Designing a minibinder against ParB

The target is the chromosome partitioning protein ParB from Pseudomonadota.

Target sequence: MLCCPDPRRRGQHNNRRRNAMPKLHESRIHDLRPTQLTVGMIEVQAKKTHLAAMAPADQQAFMQAHPIPAVLGPGGQLYITDHHHLGRAALDAGVITGYFMVEADLSQHSLDDFWKAMDQNLWVHPLDEHGVRHYYASIPKHLEKLVDDPYRSLAGYVRDAGGYDKTPTAFAEFVWADFFRRSIPIEDLLADFQAAVHAALPLAKSKFAKALPGYNGK

Starting binder sequence: SDDEPALDRLFIIVEYYKSPEQAKRKAERVRRRLNVSNPAIKRTIELLIEGKLEEARRYFEEKFE

All structures and effects on binding described here are computed predictions, not measurements.

1. What does F11H do in the binder's first helix? The starting design has no reliable placement on the target, so F11 has no known partners. The predicted effect is negative. The variant also lacks a dependable pose, leaving no contacts to explain the result, and the starting sequence remains the working design.

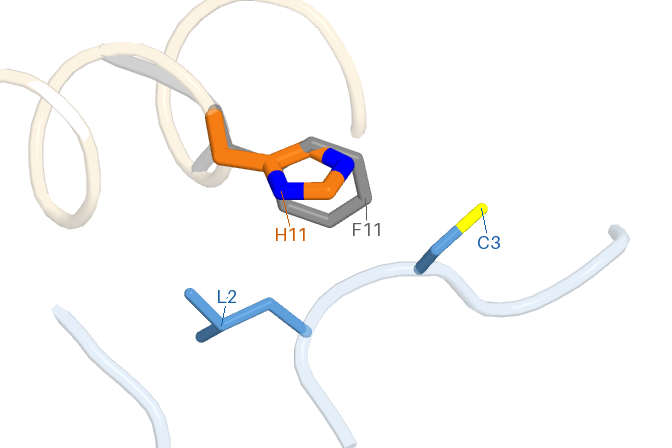
F11H near target L2 and C3, with the old binder overlaid on the new pose, the old side chain in gray, the new one in orange and target residues in blue. Here and below, any dashes link polar atoms that lie close in one sampled model; the text follows the consensus of the predictions, so the two can differ.

2. How does P5Q fare near the start of the same helix? P5 likewise has no established contacts. The substitution is expected to hurt. Glutamine frees the backbone from proline's ring, but the binder's position stays uncertain and the cause is unclear. P5 is retained.

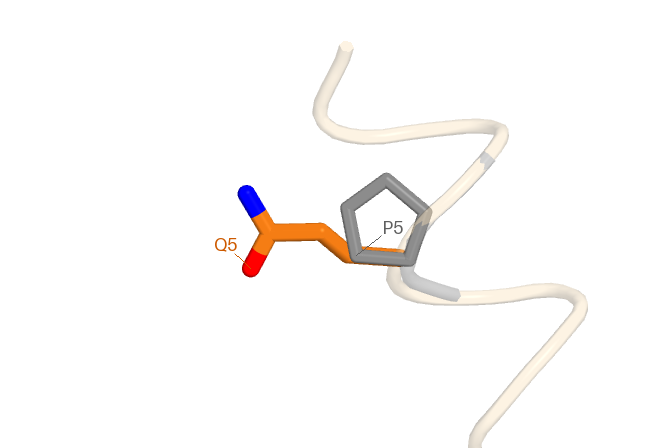
P5Q, with the old binder overlaid on the new pose and no target residue near enough to draw.

3. What happens when E4Q removes a negative charge from the first helix? No partner can yet be assigned to E4. This variant is predicted to be deleterious. With neither version placed reliably, the loss cannot be traced to an interaction, and E4 stays.

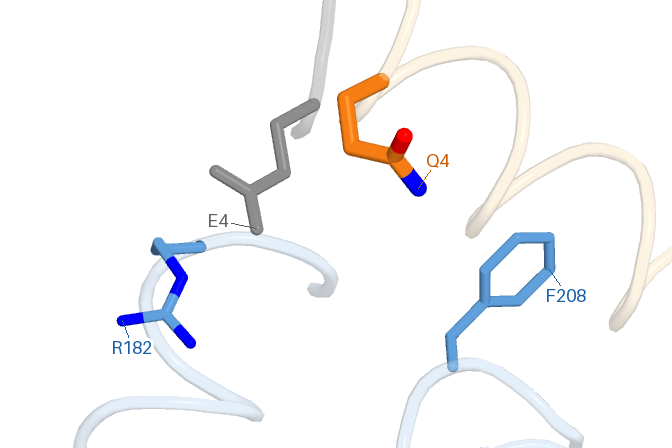
E4Q with target R182 and F208.

4. What about K26H, in the second helix? What K26 touches is also unknown at this stage. The predicted effect is negative. Histidine is shorter than lysine and usually uncharged, but there is still no trustworthy pose in which to judge that difference. The working design keeps K26.

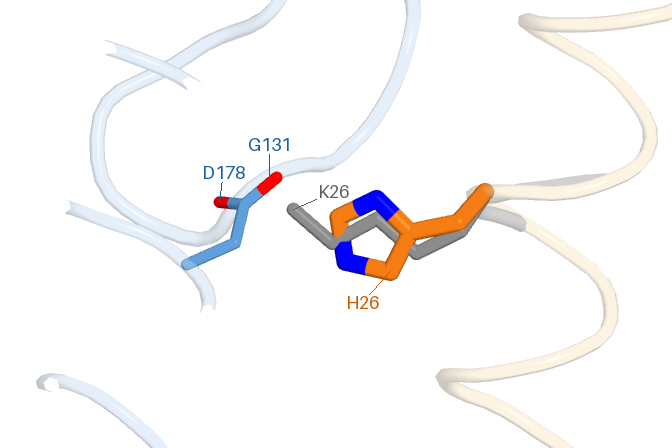
K26H near target G131 and D178, with the old binder overlaid on the new pose.

5. What comes of reversing a charge in the first helix with D8R? D8 has no defined contacts in the unplaced binder. The substitution is expected to help, and it enters the working design. The binder now takes a definite position, with R8 against target F179, L203 and F208. These partners are all hydrophobic, so the gain probably owes more to arginine's long hydrocarbon stem, and to removing aspartate's short, charged side chain, than to the positive charge.

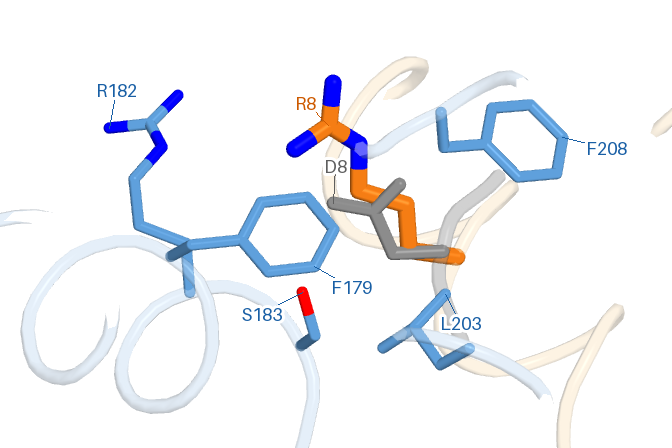
D8R with target F179, R182, S183, L203 and F208.

6. How does the neighboring position respond to L7Y? In the working design, L7 rests against target F208. The variant is predicted to be strongly deleterious and is discarded. The binder no longer has a reliable pose. Tyrosine could in principle pair with a phenylalanine, but its larger, rigid ring may not fit where a compact aliphatic side chain does.

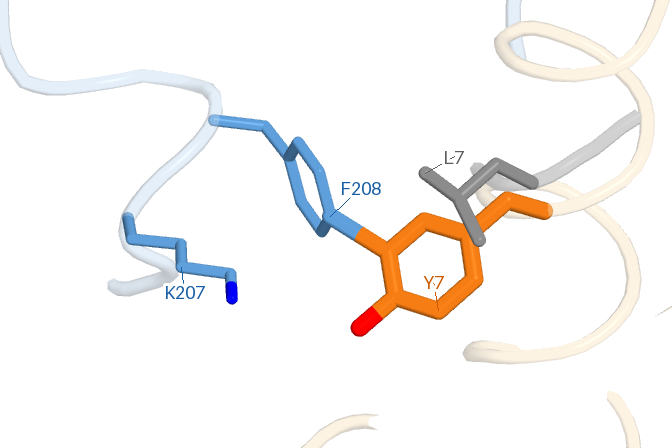
L7Y with target K207 and F208.

7. What does E65F do at the binder's C-terminal tail? E65 makes a backbone hydrogen bond to target K207. The predicted effect is negative, so E65 stays. F65 finds no lasting partner, and binder R9 loses its contact with target S183. A backbone bond does not require a particular side chain, so the substitution may act indirectly, by shifting the tail or the binder's seating.

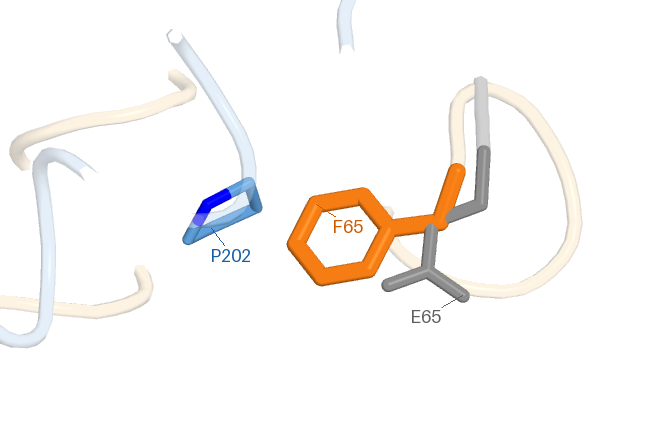
E65F near target P202, with the old binder overlaid on the new pose.

8. What follows from Y16T, at the far end of the first helix? Y16 lies against target H198 and A199. This substitution is predicted to be beneficial and joins D8R in the working design. T16 keeps the contact with A199 and gives up H198. The contacts alone do not explain the gain, though a smaller side chain may let the helix settle more comfortably against the target.

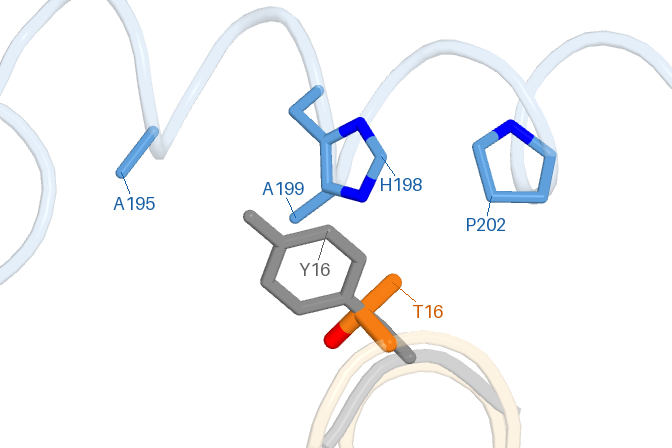
Y16T with target A195, H198, A199 and P202.

9. How does F11Y/I12E play out in the middle of the first helix? F11 nestles against target P202, L203, S206 and F208, while I12 touches I184 and L203. The pair is expected to hurt badly, and neither substitution is kept. The binder loses its defined placement. Adding a hydroxyl and a negative charge to a largely hydrophobic contact probably makes it costly to bury, although the two effects cannot be separated.

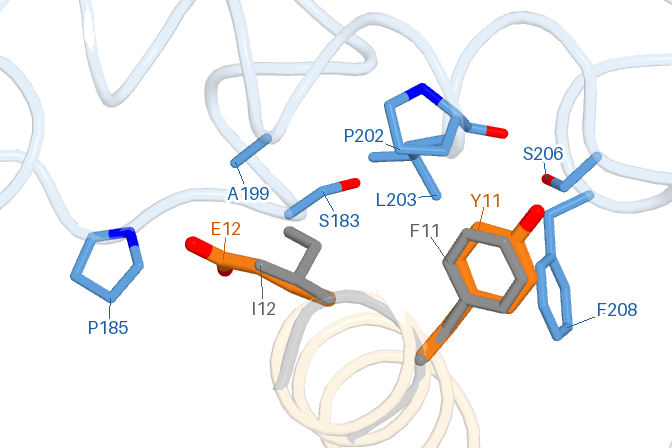
F11Y/I12E, with the variant overlaid on the earlier design's pose, beside target S183, P185, A199, P202, L203, S206 and F208.

10. What is the result of L7I/R8L, also in the first helix? L7 touches target F208, and R8 now lies against F179, S183 and F208. The predicted effect is strongly positive, and both substitutions pass into the working design. I7 and L8 keep the same partners. Elsewhere, binder E4 gains a salt bridge with target R182, and binder F64 and E65 come to rest on F208. Leucine plausibly covers the aromatic patch without bringing a charge into it, and isoleucine may refine the fit, but neither is tested alone.

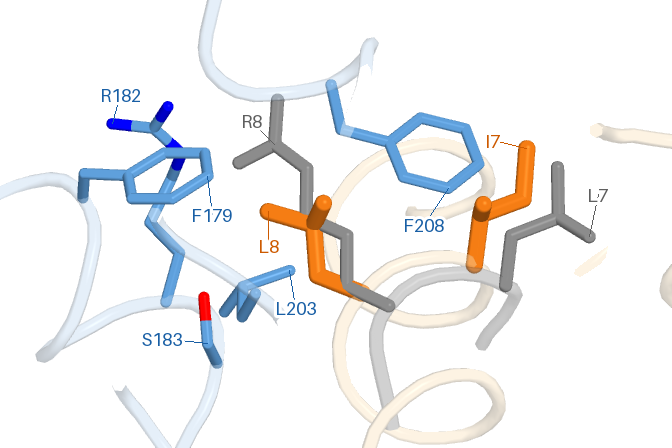
L7I/R8L with target F179, R182, S183, L203 and F208.

11. What does R9Y do one position along the helix? R9 donates a hydrogen bond to the backbone of target R182 and leans on S183. The variant is expected to hurt severely, so R9 remains. Y9 instead touches target P185 and forms a hydrogen bond with D188. These new contacts apparently do not make up for the old ones, perhaps because arginine's flexible reach to the target backbone helps hold the helix in position.

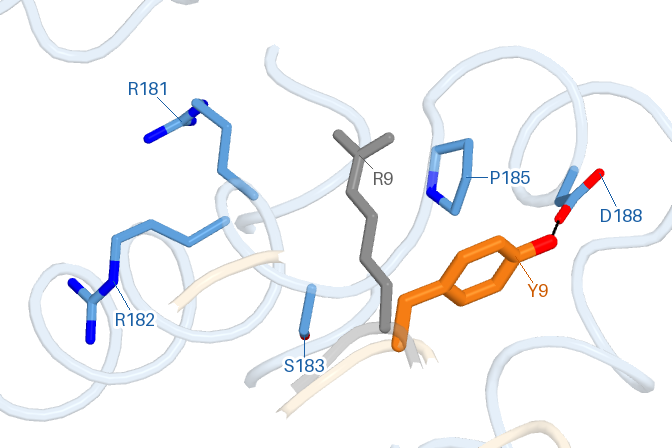
R9Y with target R181, R182, S183, P185 and D188.

12. How does F64M fare in the fourth helix? F64 makes a backbone hydrogen bond to target K207 and sits against F208. The substitution is predicted to be roughly neutral, and the working design keeps F64. M64 preserves the backbone bond but loses the F208 contact. That contact seems dispensable, possibly because several other binder residues already surround F208.

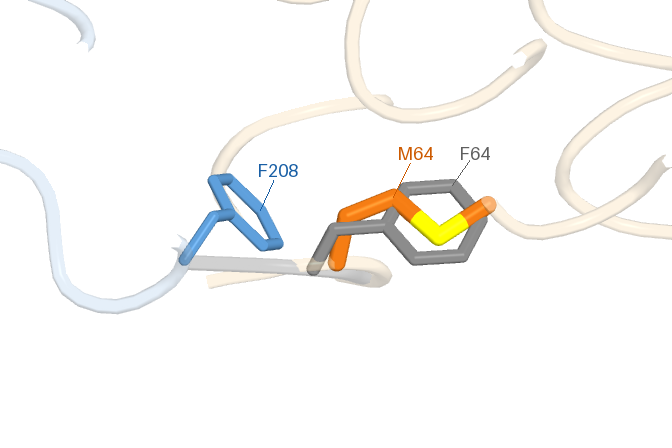
F64M with target F208.

13. What happens with R9I/Y17E? R9 holds the backbone of target R182 and touches S183, while Y17, in the loop after the first helix, only grazes D188. The predicted effect is strongly negative, and the pair is dropped. I9 has no consistent partner, and E17 just brushes target H198. The binder shifts: L8 leaves F179, S183 and F208, while binder D3 and A6 move onto F208 and I7 onto F179. Isoleucine cannot supply arginine's hydrogen bond, a loss shared with R9Y, but the new charge at position 17 may also contribute.

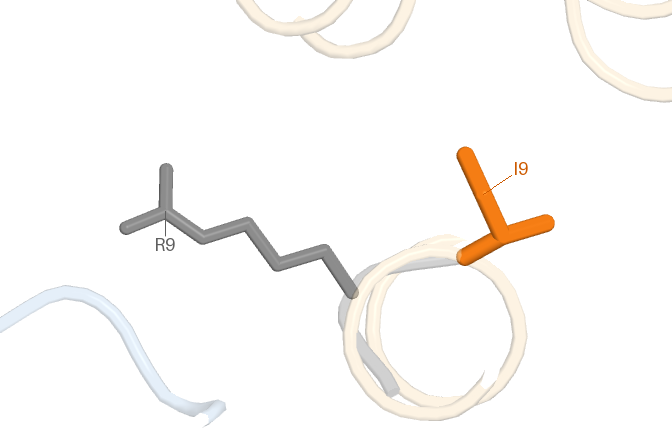
R9I from the R9I/Y17E variant, with the old binder overlaid on the new pose and no target residue near enough to draw.

14. What is the effect of E4R/F11L in the first helix? E4 forms a salt bridge with target R182, and F11 contacts P202, L203, S206 and F208. Together the substitutions are predicted to be highly deleterious, and both are rejected. No dependable pose remains. R4 may be repelled by R182, and leucine may fill less of the surface that the phenylalanine ring covers. Either or both could be responsible.

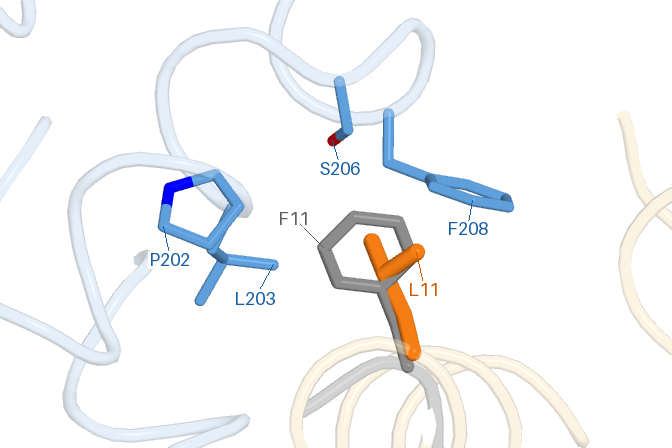
F11L from the E4R/F11L variant, with target P202, L203, S206 and F208.

15. What does Y17H do in the loop after the first helix? Y17 makes only glancing contact with target D188. The predicted effect is about neutral, so Y17 stays. H17 has no persistent partner, which suggests that this position contributes little to the interface.

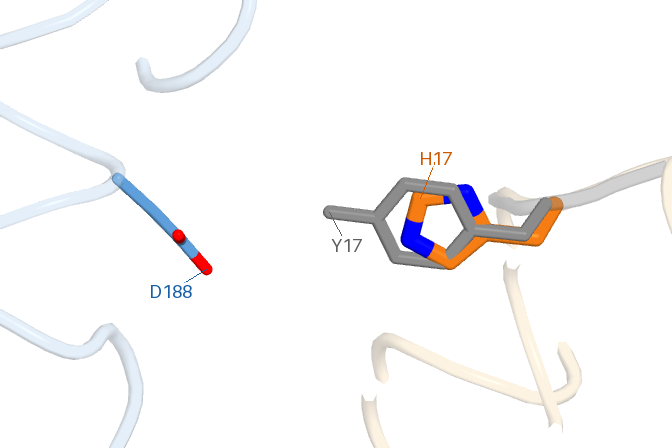
Y17H with target D188.

The best design overall is the variant from step 10, which carries L7I/D8L/Y16T relative to the start. It has a confidently modelled interface and is predicted to bind far better than the starting design.

Final binder sequence: SDDEPAILRLFIIVETYKSPEQAKRKAERVRRRLNVSNPAIKRTIELLIEGKLEEARRYFEEKFE

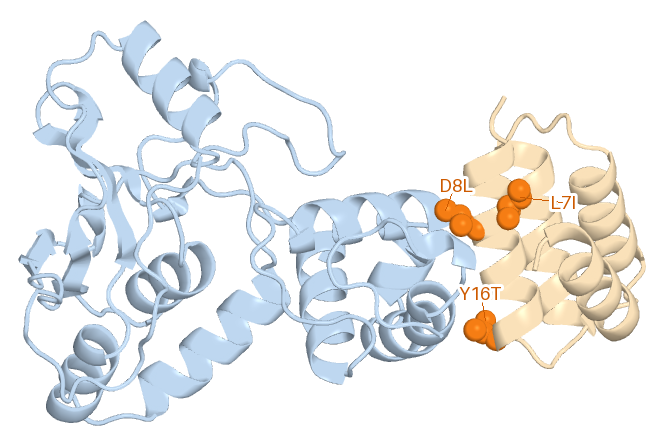
The final complex, with the target in pale blue, the binder in pale orange and the side chains that differ from the start as orange spheres.

The predictions favor a binder whose first helix lays nonpolar side chains across target F179, I184, A199, P202, L203 and F208. I7 and L8 supply compact aliphatic groups, F11 a broad ring without polar groups, and I12 further hydrophobic cover. The small T16 is preferred to tyrosine beside A199. Binder F60, F64 and E65 also gather around F208, although position 64 tolerates methionine, just as the peripheral position 17 tolerates histidine.

Around this patch, the favored design offers complementary polar groups. Binder E4 pairs with target R182, and R9 bonds to that residue's backbone. From the second helix, K26, R29 and R33 meet the acidic target residues E187 and D188, though these salt bridges are not tested in the final pose.

The predictions argue against aspartate at binder position 8, tyrosine at 7, phenylalanine at 65 and replacing R9. They also caution against polar groups at 11 and 12, or a positive charge at 4 with a smaller side chain at 11, with the reservation that this evidence comes mainly from paired substitutions.